Mutations in a minibinder against a DUF1579 domain-containing protein

Target, from Actinomycetes: MNDFDFLVGTWDVINRWRRDFIDESAEWMEEFPSVLTSTSHLENRANFSECIYPTRGFSAITLRFYDPKTELWSDYWASQRHPGVIAAPVVGRIEDGRGEFHGADVQDGVPVKVRFIWSDITANSAEWEQAMSVDAGKTWITNWTSSLRRHS

Starting binder, 66 residues: MTLKEKIDAFKERKLDELYNGPYPGGKPSPKLQELLKELKKEYEKAKESGEEEKFKKEHPAIVLRL

This is the structural model for those sequences.
């Protein structure tokens, strides 16, 4: 239930995107900054974050909900650039400074499996990545990485 | 447009959409759909000329979208 307690506060983030999220031969693009803020809600059963991407001119939010029956978190993304749209969730948990979250999405009409990994979590740093699979989870293409450093 | 030009146009369109489109899921844009139609014609040519496996090997992410 305390899986996202570490995230509460403000973070400077360095991001990289693969040029095409479902092409493992696509190059990694130049890194770009974001600022993440996170708060806890519903007596630790919810976590909210906002990510501001100043060099891209948009913001997005993430809503995270804990289900006590499964002891898992569902993580939902909504971008300012797609108003009224909330992504299908990724579901998982964080344990011992590492967590894997899984879900489904669609990339240019192509069904994909989605995987988030939180790793190397400390009081002041964390690593995050997104990967997609076009072959039902047999192989994975990492396409977004983020290195978080707590804003002092 | 040549096949190379169509491939390059697709890559540039994906790059532009990534920079200007922060949500990475869903349907292709109308402009990307038009490029994919042109690339489908090239893929059909490759199949007719016995070059399907070469096309798939060189452009697997495009073939997934076709």
């Amino acid at each position: 239930m305390n899986d996202f307690d570490f995230l509460v506060g403000t973070w400077d983030v360095i991001n990289r995107w693969r040029r095409d999220f479902i092409d493992e031969s696509a190059e990694w693009m130049e890194e770009f900054p974001s600022v993440l803020t996170s708060t806890s809600h519903l007596e630790n059963r919810a976590n909210f974050s906002e990510c501001i991407y100043p060099t891209r001119g948009f913001s997005a939010i993430t809503l995270r909900f804990y289900d006590p029956k499964t002891e898992l978190w569902s993580d939902y993304w909504a971008s300012q650039r797609h108003p009224g749209v909330i992504a299908a969730p990724v579901v998982g948990r964080i344990e011992d400074g590492r967590g894997e979250f899984h879900g489904a999405d669609v990339q240019d009409g192509v069904p994909v499996k989605v995987r988030f990994i939180w790793s190397d979590i400390t009081a002041n740093s964390a690593e995050w990545e997104q990967a997609m699979s076009v072959d039902a989870g047999k192989t994975w293409i990492t396409n977004w990485t983020s290195s978080l450093r707590r804003h002092s | 447009m040549t096949l190379k030009e169509k491939i390059d146009a697709f890559k540039e369109r994906k790059l532009d959409e990534l920079y200007n489109g922060p949500y990475p899921g869903g349907k292709p844009s109308p402009k990307l759909q038009e490029l994919l139609k042109e690339l489908k014609k090239e893929y059909e040519k490759a199949k007719e000329s016995g070059e399907e496996e070469k096309f798939k090997k060189e452009h697997p992410a495009i073939v997934l979208r076709l």

The site combined target strands with exposed loops. Binder helix 1 lay against target W17, R19, F21, M29 and R56, the following loop reached target D108 and G109, and helix 4 met target D20, I22, D23, D108 and V134. All structures and outcomes here were computed, and none was measured in a laboratory. Every mutation was in the binder, and each mutant was made from the current lead, initially the starting design.

1. N20K replaced a helix 1 asparagine that made a backbone hydrogen bond to target R81. Predicted binding was essentially unchanged, and the mutation was not kept. The backbone bond moved to target H82, and binder E12 lost its salt bridge with target R19. A main-chain contact probably depended little on the side chain.

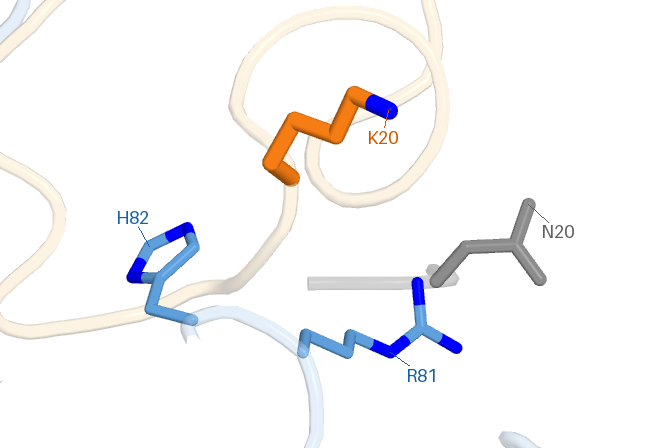
N20K near target R81 and H82, with the old binder overlaid on the new pose; in close-ups, old side chains are gray, new ones orange and target residues blue. Each close-up shows one of several predicted models, with close polar atoms joined by dashes; some don't hold up in repeat predictions, and the text doesn't count them.

2. F10L, L32I, A61S and L64K came together. F10 and L32 had grazed target D20 and D108, respectively, while A61 rested on target D23 and L64 on target V134. With these in place, the binder was predicted to bind far worse, and the set was dropped. No reliable pose emerged. Charging the nonpolar contact at position 64 may have hurt, but no mutation was isolated.

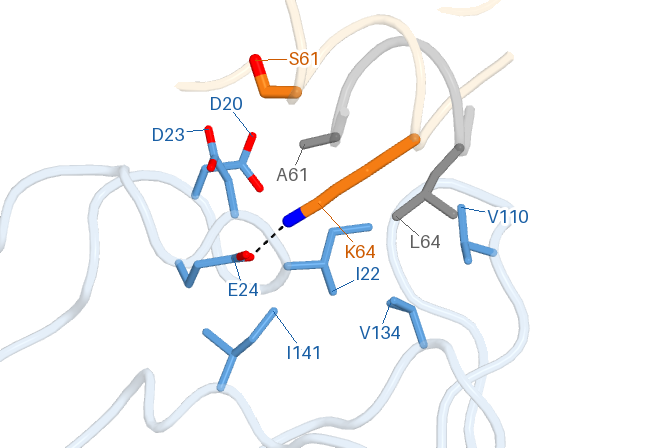
A61S and L64K with target D23, V110, V134 and nearby residues.

3. G25H added a side chain at a loop position without a steady target contact. Modelled binding was largely unaffected, and the lead stood. H25 lay against target D105 and hydrogen-bonded to it, a gain perhaps offset by the cost of shedding water.

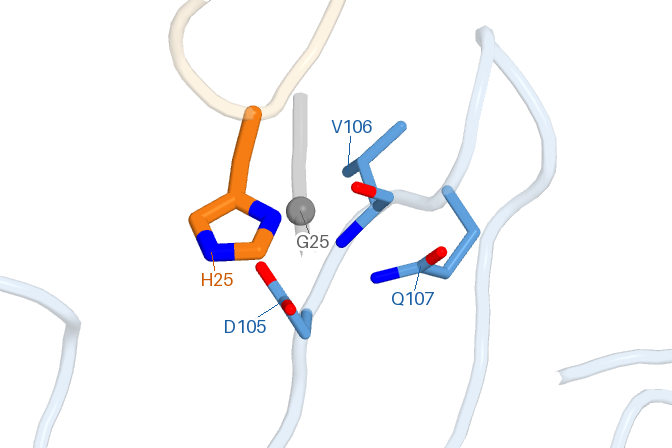
G25H with target D105, V106 and Q107.

4. L15V shortened a helix 1 residue that leaned on target R19 and M29. Carrying it, the modelled complex appeared more stable, and this mutant became the current lead. V15 kept both partners, while binder E12 lost its salt bridge with target R19. The smaller nonpolar group may have fitted more snugly, though the contacts did not explain the gain.

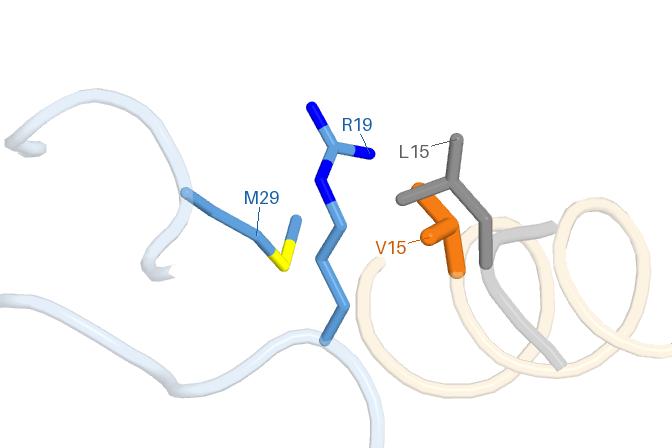
L15V with target R19 and M29.

5. L18A, P22R, Y23F and R65Y were combined. L18 had nestled against target W17, R19 and F21. P22 had packed and backbone-bonded with target H82, which Y23 brushed. R65 had formed salt bridges with target D20 and D108 and lain against target I22 and D108. The set left the binder predicted to bind far less tightly and was discarded. No dependable pose was found. Lost nonpolar bulk, loop rigidity or charge pairing could each have contributed.

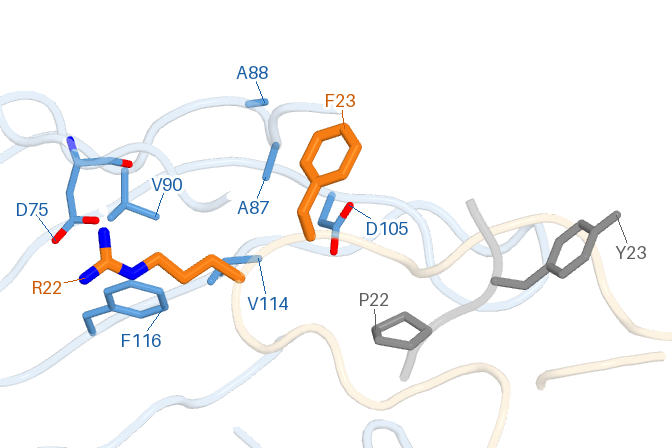
P22R and Y23F, overlaid on the earlier design's pose, with target D75, A87, D105 and nearby residues.

6. R65Y alone exchanged the helix 4 arginine that bridged target D20 and D108. Predicted affinity fell sharply, and R65 was retained. Again there was no reliable pose, so this mutation could by itself account for the previous result. Neutral, rigid tyrosine presumably could not replace a flexible cation between acidic groups.

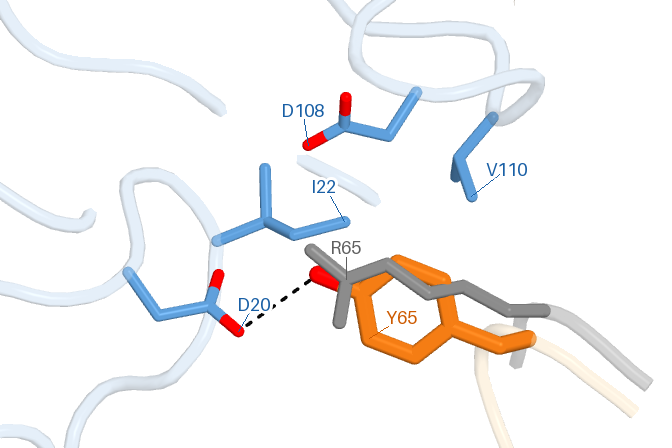
R65Y with target D20, I22, D108 and V110.

7. P24E replaced a loop proline resting on target H82. Binding was expected to stay about the same, and the mutation was not adopted. E24 only skimmed that histidine, suggesting that the proline's packing there contributed little.

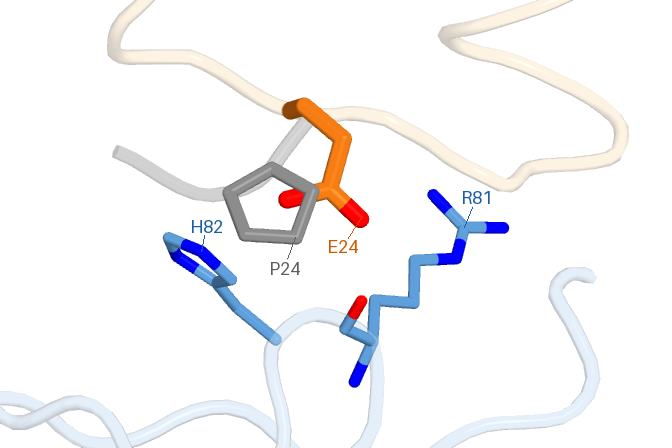
P24E near target R81 and H82, with the old binder overlaid on the new pose.

8. Y19K replaced a helix 1 tyrosine lying across target M29 and R56. With lysine in place, the modelled binder plausibly bound better, and it became the current lead. K19 kept both contacts, probably through its aliphatic stem, and added a backbone hydrogen bond to target R81. Binder E17 left the like-charged target D108, while binder P22 lost its backbone bond to target H82. The slimmer side chain may have let the helix settle differently.

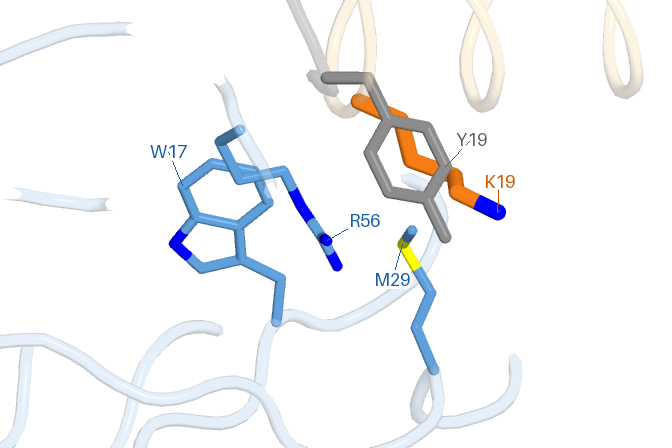
Y19K with target W17, M29 and R56.

9. K27L changed a loop lysine that only brushed target D108 and G109. Computed binding hardly moved, and the lead was unchanged. L27 was equally peripheral, so charge probably mattered little here.

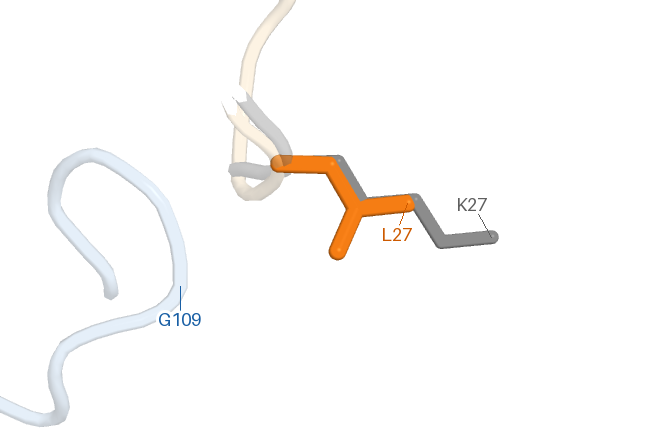
K27L with target G109.

10. Y23K, G25L, G26V and L32I were introduced together. G26 had paired its backbone with those of target D108 and G109. The others had been marginal: Y23 near target F21 and H82, G25 near target H82, D105 and V106, and L32 near target D108. The predicted complex appeared far less stable, and none was kept. It had no well-defined pose. Replacing both glycines may have distorted the loop, although the individual effects were unresolved.

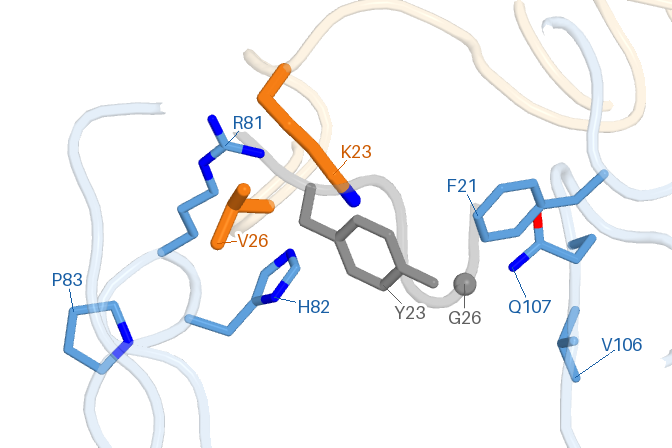
G26V and Y23K, overlaid on the earlier design's pose, with target F21, H82, V106 and nearby residues.

11. L18F, K19Y, G25F and L32N formed the next mutant. L18 had packed against target W17, R19 and F21, and K19 against target M29 and R56, both also making backbone bonds to target R81. G25 and L32 had the marginal contacts just described. The binder was predicted to hold much less tightly, and the set was rejected. The pose shifted: F18 had no steady partner, Y19 and N32 hydrogen-bonded to target D108, and F25 lay among target W77, H82, V85, I86 and A87. Binder R13 gained salt bridges, but binder K14 lost its own and V15 left target R19. The new contacts apparently did not compensate for displacing helix 1.

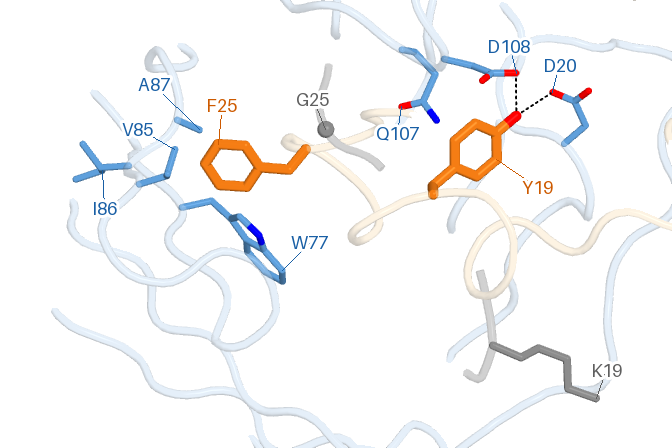
G25F and K19Y with target D20, W77, V85, D108 and nearby residues.

12. R13Q, D16E, G21S and L35A were combined. G21 had grazed target R81, and the rest had no steady target contact. Predicted affinity rose, and all four passed into the current lead. S21 packed against target F58 and R81, hydrogen-bonded to target S79 and made a backbone bond to target H82, while the other three stayed clear. Binder K14 and L18 gained packing on target D20 and M29, respectively, though binder E17 again neared target D108. A small hydroxyl plausibly suited this partly polar niche, but G21S was never tested alone.

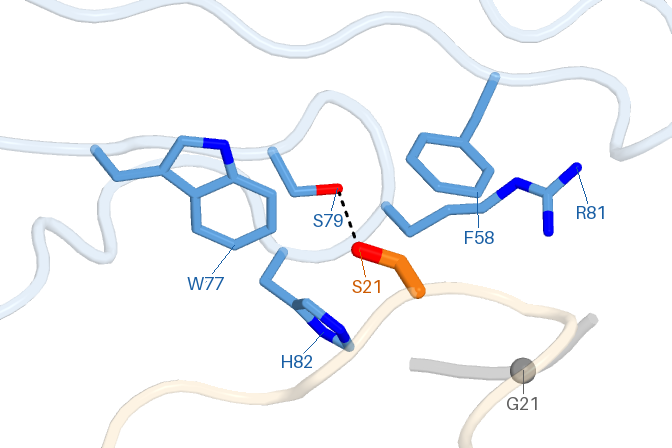
G21S with target F58, W77, S79, R81 and H82, the old binder overlaid on the new pose.

13. E12F, N20G, G26S and L32V came together. E12 had been salt-bridged to target R19, N20 had packed and hydrogen-bonded with target R81, G26 had backbone-bonded to target G109, and L32 had rested on target D108. Modelled binding was compromised, and the lead stood. F12 and V32 lost steady contact, G20 kept only its backbone bond, and binder K19 left target M29. S26 preserved its backbone bond and met target V106. Several small losses may have added up.

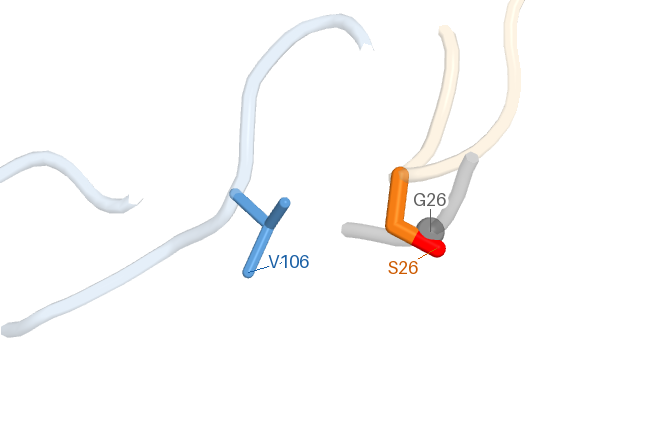
G26S with target V106.

14. K14V removed a helix 1 lysine that lay on target D20 and formed a salt bridge with target D108. With valine in place, predicted binding was much the same, and K14 was retained. V14 still met target D20, and binder P22 gained contact with target W77. This salt bridge seemed dispensable, perhaps because binder R65 also paired with that aspartate.

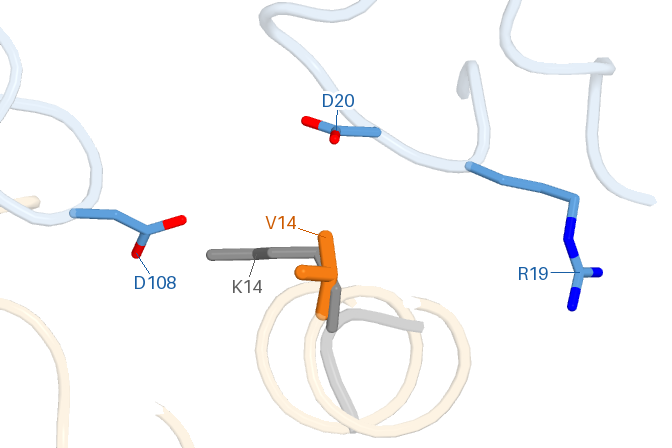
K14V with target R19, D20 and D108.

15. V15D put an acid where valine had packed against target R19 and M29. Computed binding suffered, and the mutation was dropped. D15 formed a salt bridge with target R19 but gave up the packing that both leucine and valine had supplied. Nonpolar contact was probably worth more here than an ion pair.

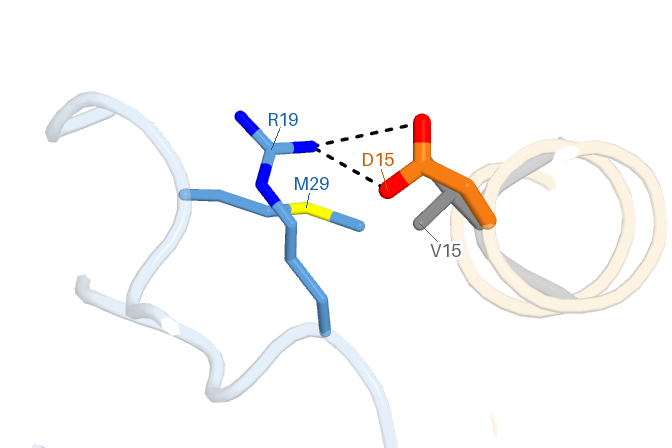
V15D with target R19 and M29.

16. S21W, G26I, A61F and R65K were combined. S21 had occupied the niche at target F58, S79, R81 and H82, G26 had bonded to target G109, A61 had touched target D23, and R65 had bridged target D20 and D108. The modelled complex appeared far less stable, and the set was not kept. K65 preserved the arginine's contacts, and F61 extended to target E24. W21, however, lost the hydrogen bonds and target F58, and I26 traded its backbone bond for contact with target H82. Added bulk may have forced the loop out of place, though no single cause was established.

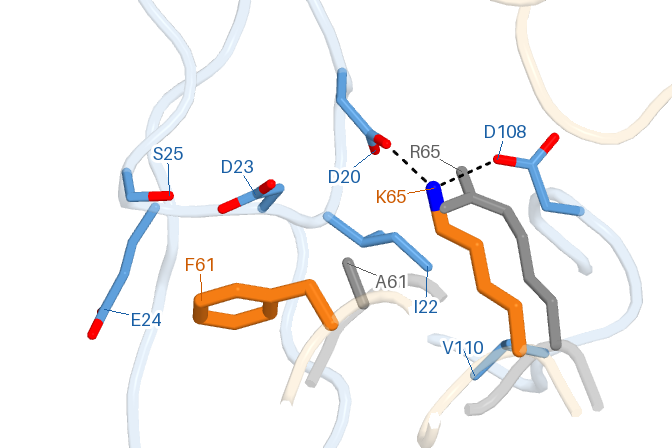
R65K and A61F with target D20, I22, D23, E24, D108 and nearby residues.

The best design was mutant 12, carrying R13Q, L15V, D16E, Y19K, G21S and L35A. It was predicted to bind far better than the start, with a confidently modelled interface.

Final binder: MTLKEKIDAFKEQKVEELKNSPYPGGKPSPKLQEALKELKKEYEKAKESGEEEKFKKEHPAIVLRL

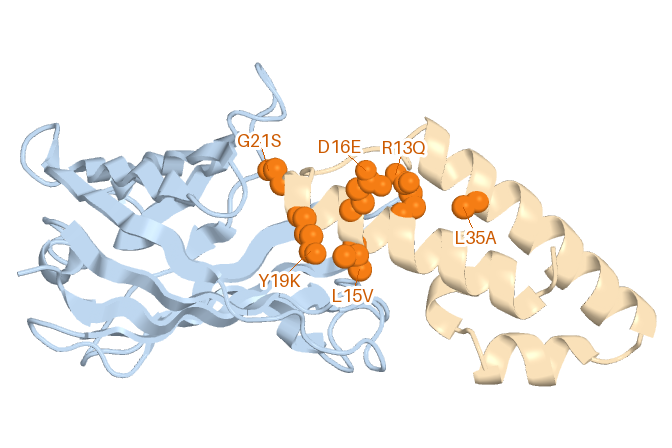
The final complex, with the target pale blue, the binder pale orange and side chains differing from the start as orange spheres.

The predictions favored a positive residue at binder position 65, between target D20 and D108, with arginine the best supported. On helix 1 they favored a compact nonpolar residue at 15 against target R19 and M29, and lysine over tyrosine at 19. Evidence from combined mutations, and therefore less certain, supported leucine at 18 beside target F21, serine at 21 by target S79, glycine at 26 against target G109 and leucine at 64 on target V134. Binder positions 14, 20, 24, 25 and 27 each tolerated the single substitution tried. The predictions disfavored tyrosine at 65, an acid at 15 and, more tentatively, several bulky replacements in the loop at once.